Biochemist: A glutamate on one helix of our target, a phage tail assembly protein, meets all three CDR loops of this nanobody.

The target: MEFKTKSGKKVVFKDVSIDEKDMLLDSTEYTYKEDGKTIDSLVMANSTITKWIRTGLDGDTSDEFLKTLSMGDRTDIFLALQEYILVGEEKASK

The starting nanobody: QVQLVESGGGLVQPGRSLRLSCAASGYTISNRTMAWYRQAPGKQRELVASILPLGYTLYADSVKGRFTISRDNGKNTVYLQMNSLKPEDTAVYYCNVIIGDYWGQGTQVTVSS

Co-folded model of the target and the binder:
């Protein structure tokens, strides 16, 4: 899927494997609501954002390319990848 | 086509609460990444909160513990509950669809004594 950040950077999302999705989910830190079982929020660490971007983009994911992205661009891509990767897995359901 | 309409802004004293609403039409918000941004005079627009697929959320550090983003799929509406408001929260608040990059017109929140 083609995606454009708010600053106008264009990237292409790839369809990640089940193993890649599991790695992303396993490496992502969450906070929990007072019941200790329900996820409250996602911890937005810079290394986590980079891992989602490098795994979820098609084409160039080198350090040289990533340095061209502002923090706003990286945040835009990260937020969009949450939808693209997680909803895609749900549709697969097998 | 896609229309986002924010409401619920206003003038309130510090320590009070407001609830913002973002009603979407022409677009189904369930399992979509939606966000609230804000822009104060003379500052860049900043991410405030996002609601992700499957009910996950994230917050800017400056609002964590005070603001809660939620969604009602039946009403096709996203909410921002803003508690313990501070003068620093004064801004125009915008609802945004991340994939597609649709914006509302914004709603003004002013926190002043």

Structural biologist: That is target E83, numbering each chain sequentially rather than by antibody convention. All structures and binding effects here are computed, not measured.

Biochemist: Binder D101 forms a salt bridge with target K6. Should I worry that D101Q wrecks binding?

Structural biologist: Binding is predicted to worsen, yes. Glutamine rests against target T5 and K6, but probably cannot replace the charge pairing. D101 stays.

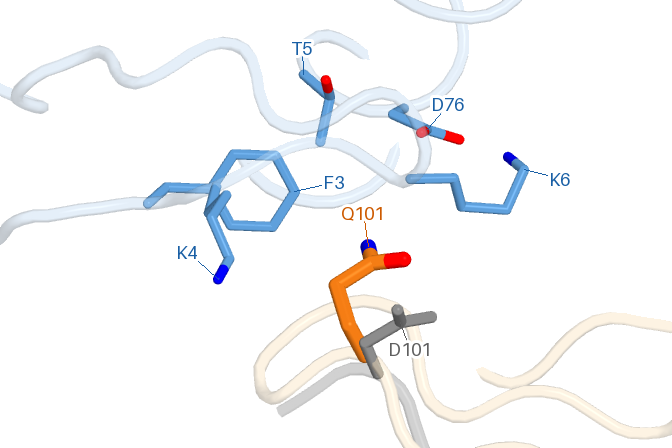
D101Q beside target T5 and K6, with the old side chain gray, the new one orange and target residues blue. The close-ups each come from a single predicted structure, whose polar contacts are dashed; the discussion ignores those that don't recur across predictions.

Biochemist: Binder Y56 touches target Y30, I39 and L86, while L58 touches target M44 and L79. Does Y56W with L58I hurt?

Structural biologist: No, the pair is predicted to help, and becomes the incumbent. Tryptophan covers target L25, Y30, I39 and L42; isoleucine meets L42, M44 and F78. Fuller hydrophobic packing may explain it, though neither change earns the credit alone.

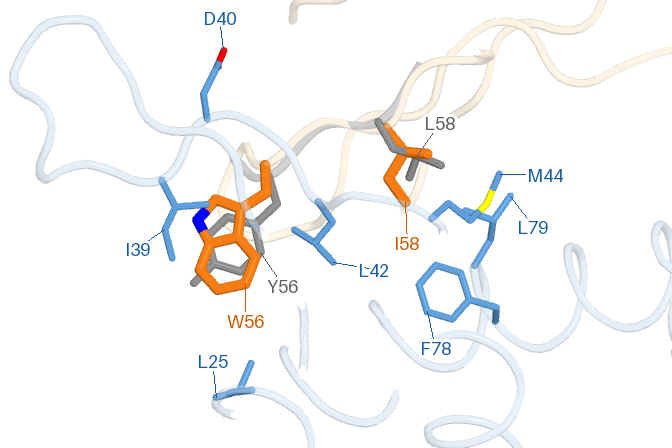
Y56W and L58I among target L25, I39, L42, M44 and F78.

Biochemist: Binder L54 grazes target L86 and E90, and I99 sits against target M1, A80 and E83. L54D with I99L?

Structural biologist: Decline, and a large predicted one. Aspartate finds no steady partner. Leucine adds target F3, but binder R32 and T33 lose packing on the helix, suggesting that CDR1 is disturbed.

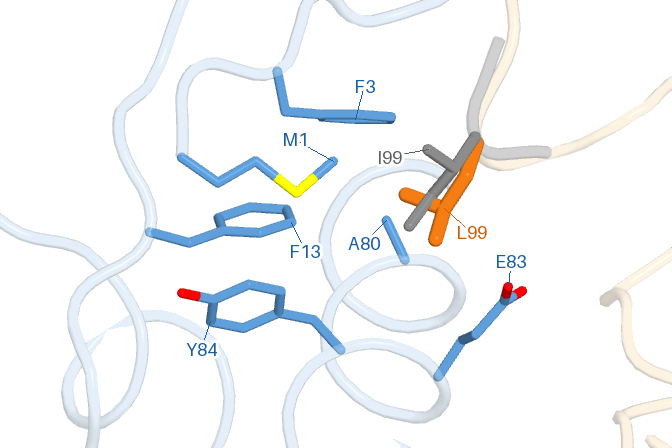
I99L near target M1, F3, A80 and E83.

Biochemist: Binder W56 covers its hydrophobic patch, and T57 hydrogen-bonds to target D40, S41 and L42. Could W56T with T57N boost binding?

Structural biologist: No, predicted binding stays about level, so the incumbent stands. Threonine retains target Y30 and I39, and asparagine keeps the backbone pairing with D40 and L42, which perhaps cushions the lost contacts.

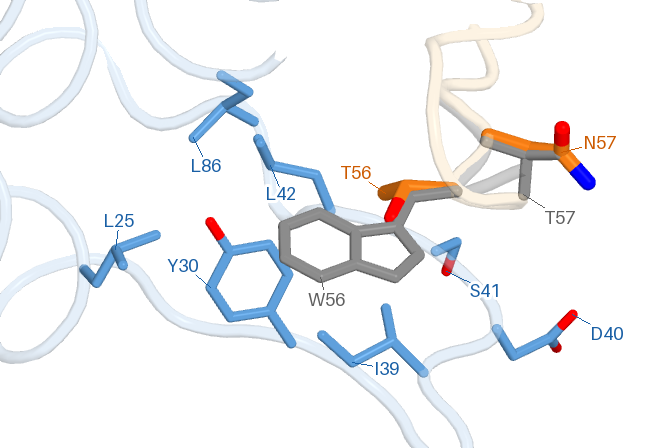
W56T and T57N beside target Y30, I39, D40 and L42.

Biochemist: Binder P53 leans on target Q82, E83 and V87, and I58 on target L42, M44 and F78. With P53T and I58Y, is binding tightened or loosened?

Structural biologist: Loosened, by the look of the prediction. Threonine hydrogen-bonds to target Q82, but tyrosine keeps only M44 and may fit that nonpolar patch poorly.

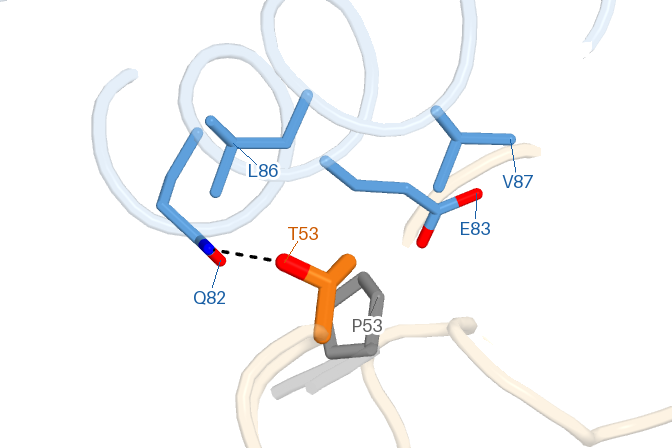
P53T against target Q82, E83 and V87.

Biochemist: If P53F, replacing that same helix-facing proline, were the only difference from the incumbent, would binding remain the same?

Structural biologist: No, it is expected to decrease. Phenylalanine touches target L86 and V87 but leaves Q82 and E83. Proline's compact, rigid ring probably suits this loop.

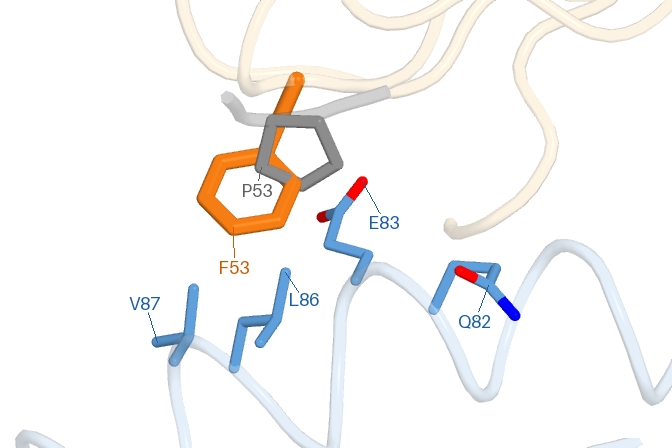
P53F beside target Q82, E83, L86 and V87.

Biochemist: Binder N31 only brushes target E83 and V87. Is N31Y cause for worry?

Structural biologist: No, it seems to leave predicted binding alone, and is not kept. Tyrosine settles on target V87 while binder W56 loses target L42, possibly an even trade.

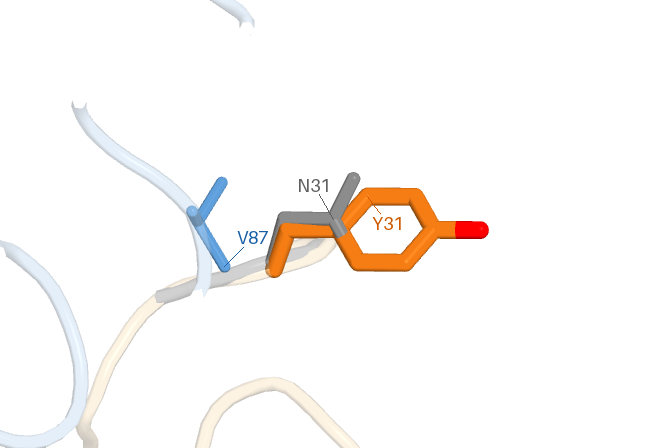
N31Y beside target V87.

Biochemist: Binder R32 makes a salt bridge with target E83, and I98 covers target L79 and A80. Does R32S with I98H hurt?

Structural biologist: Yes, predicted binding suffers badly. Serine hydrogen-bonds to target K91, and histidine adds F3 and D76. These apparently cannot repay the lost salt bridge and reduced packing around target L79.

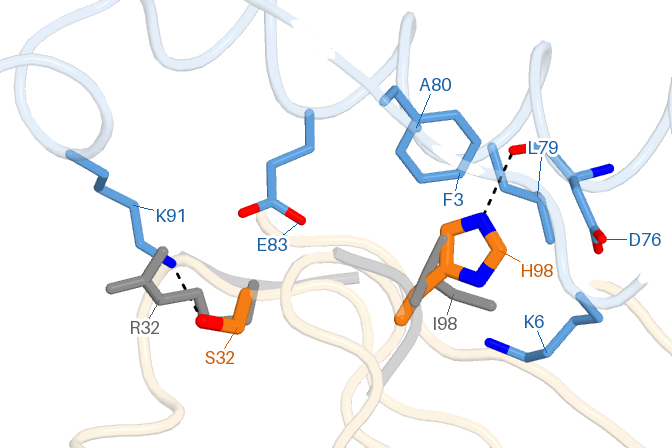
R32S and I98H with target D76, L79, E83 and K91.

Biochemist: Binder S50 scarcely reaches target L79, and Y59 skims target S41. A verdict on S50L with Y59I?

Structural biologist: Decline, a steep one in the prediction. The nanobody cannot be placed reliably, so there are no contacts to explain it.

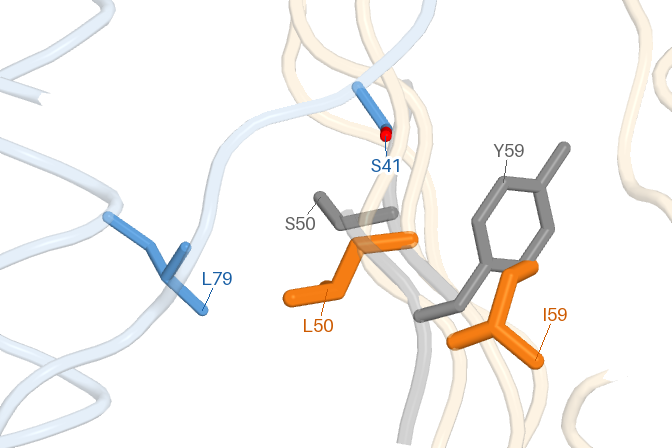
S50L and Y59I with target S41 and L79.

Biochemist: Binder W56 spans target L25, Y30, I39 and L42, and I99 meets target M1, A80 and E83. Could W56F with I99R boost binding?

Structural biologist: No, modelled binding falls sharply. Phenylalanine trades target L25 and Y30 for L86; arginine gains a salt bridge to E83 but loses A80. Lost nonpolar packing may outweigh the added charge pair.

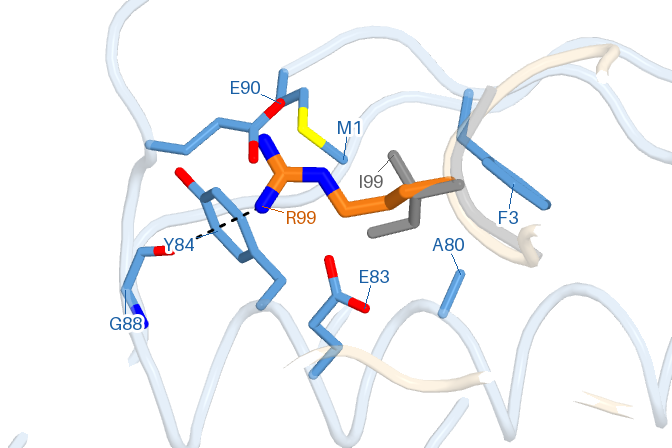
I99R near target M1, A80 and E83.

Biochemist: Binder T57 bonds along the target's D40 to L42 strand, and I99 again rests on target M1, A80 and E83. Do T57I and I99A tighten or loosen binding?

Structural biologist: They loosen it greatly, as computed. Isoleucine lies against target S41 and keeps only the L42 hydrogen bond, while alanine hardly reaches E83. Either loss could matter.

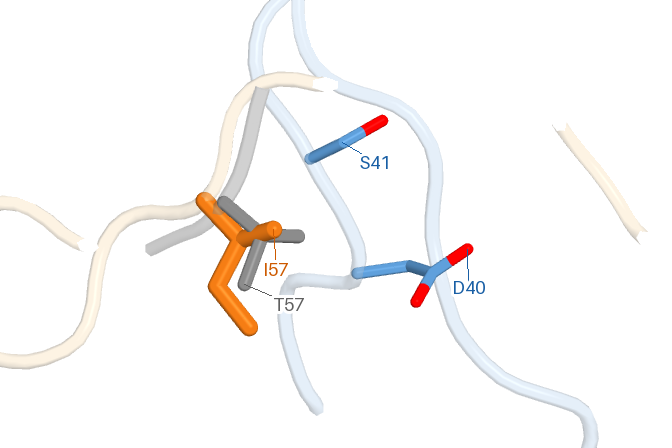
T57I beside target D40 and S41.

Biochemist: Binder L52 touches target L42 and Q82, next to W56 on its patch. With only L52F and W56Y, would binding stay the same?

Structural biologist: No, a large decrease is predicted. Phenylalanine swaps target L42 for L79; tyrosine bonds to Q82 but abandons L25 and Y30. The loop may seat less well.

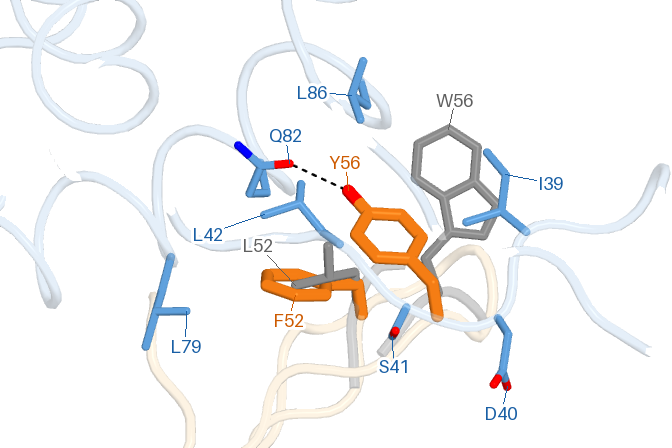
L52F and W56Y among target I39, L42, L79 and Q82.

Biochemist: Binder I98 lies over target L79 and A80. Should I be nervous about I98M?

Structural biologist: Yes, binding is predicted to worsen. Methionine keeps both partners and adds target K6, so the contacts don't explain it. Its flexibility might carry a cost.

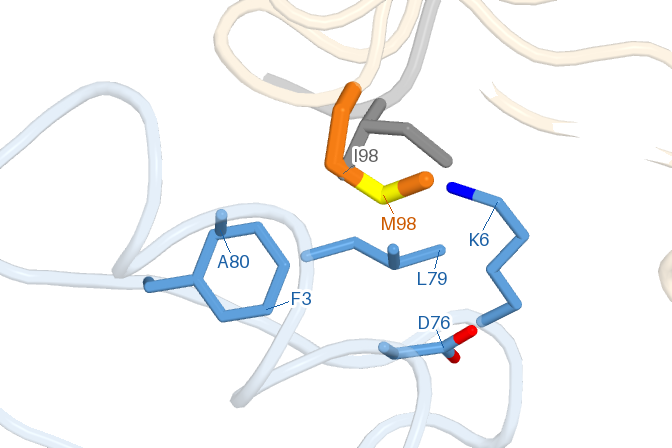
I98M near target K6, L79 and A80.

Biochemist: Does W56Y with I98E hurt, replacing the tryptophan on that patch and the isoleucine over target L79 and A80?

Structural biologist: Yes, severely, in the prediction. Tyrosine exchanges target L25 and L42 for L86. Glutamate pairs with target K6 but loses A80 and approaches D76, which probably repels it.

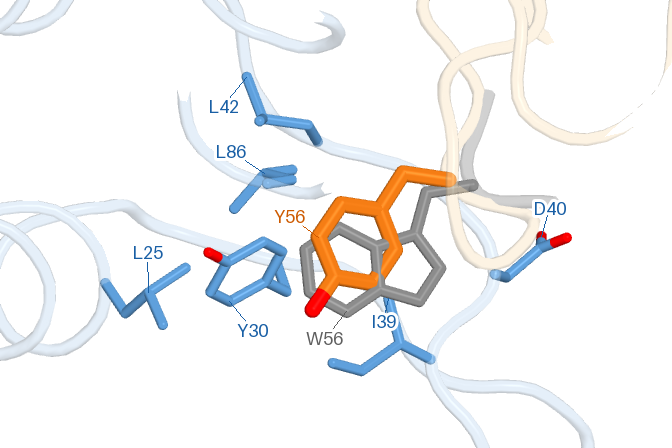
W56Y among target L25, Y30, I39, L42 and L86.

Biochemist: Binder T57 still hydrogen-bonds to target D40, S41 and L42. Could T57H boost binding this round?

Structural biologist: Yes, a boost is predicted, making it the incumbent. Histidine preserves the backbone pairing, rests on target S41 and adds a hydrogen bond to D40, plausibly securing the strand edge.

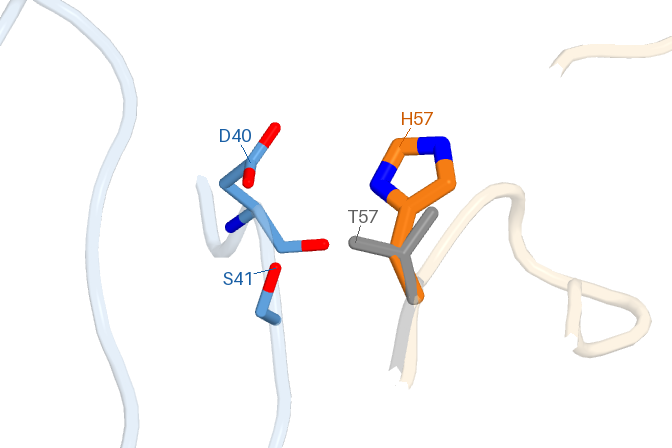
T57H beside target D40 and S41.

Biochemist: Binder N31 grazes target E83 and V87, while T33 touches target L79 and bonds to E83 through its own backbone. With N31S and T33V, tighter or looser?

Structural biologist: Tighter, going by the prediction, and both join the incumbent. Serine hydrogen-bonds to target E90. Valine keeps the backbone bond and nestles against target Q82 and E83. Either could supply the gain.

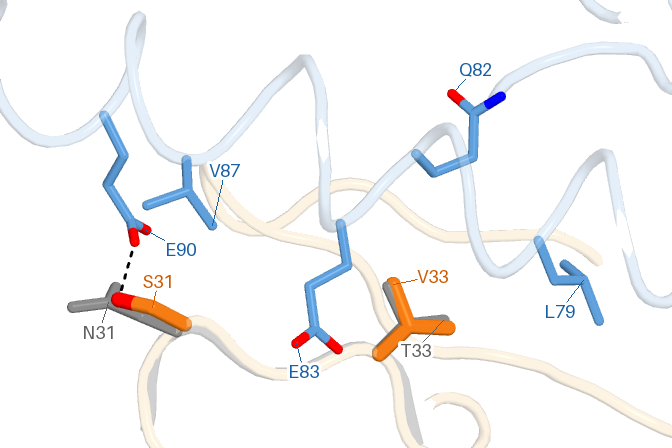
N31S and T33V with target L79, Q82, E83 and E90.

Biochemist: Binder L54 now rests on target E90, and Y59 brushes target D40 and S41. If L54Y and Y59L were the only differences, would binding hold steady?

Structural biologist: No, it is expected to drop. Tyrosine touches target L86 and bonds to its backbone, while leucine has no stable partner. The contacts offer no clear cause.

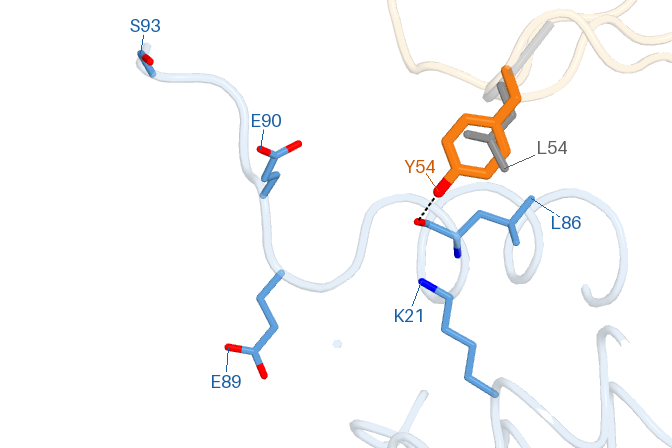
L54Y near target L86 and E90.

Biochemist: Which design comes out best?

Structural biologist: The one carrying N31S, T33V, Y56W, T57H and L58I. It is predicted to bind far better than the start, with a confidently modelled interface.

Its sequence: QVQLVESGGGLVQPGRSLRLSCAASGYTISSRVMAWYRQAPGKQRELVASILPLGWHIYADSVKGRFTISRDNGKNTVYLQMNSLKPEDTAVYYCNVIIGDYWGQGTQVTVSS

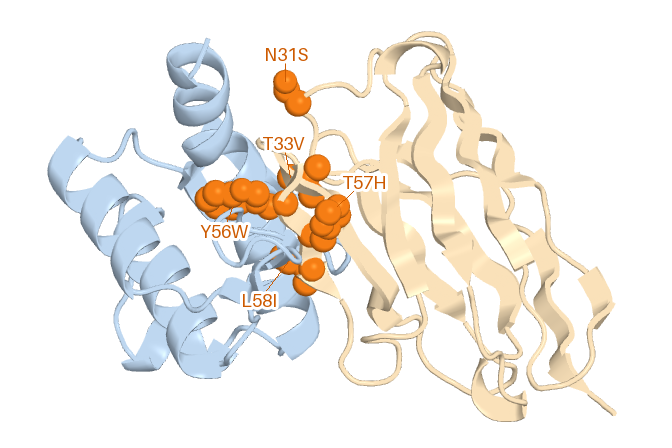
The final complex, with the target pale blue, the binder pale orange and side chains that differ from the start as orange spheres.

Biochemist: So what does this target want from a binder?

Structural biologist: The predictions favor nonpolar packing flanked by charge pairs. On the binder, that means isoleucines at 98 and 99 over target L79 and A80, proline at 53 against the same helix, arginine at 32 for target E83, and aspartate at 101 for target K6.

Along the target strand, they favor backbone pairing through binder H57, with hydrophobic W56 and I58 on either side. In CDR1, they favor a small hydrogen-bonding serine at 31 with valine at 33. Both pairs are supported only jointly, and threonine at 56 is tolerated alongside asparagine at 57.

They argue against neutralizing binder D101, replacing P53, or putting flexible or polar side chains at 98. Every replacement of I99 also fares much worse, though always with a second change. Extra contacts alone are no reason to give up a well-fitting side chain.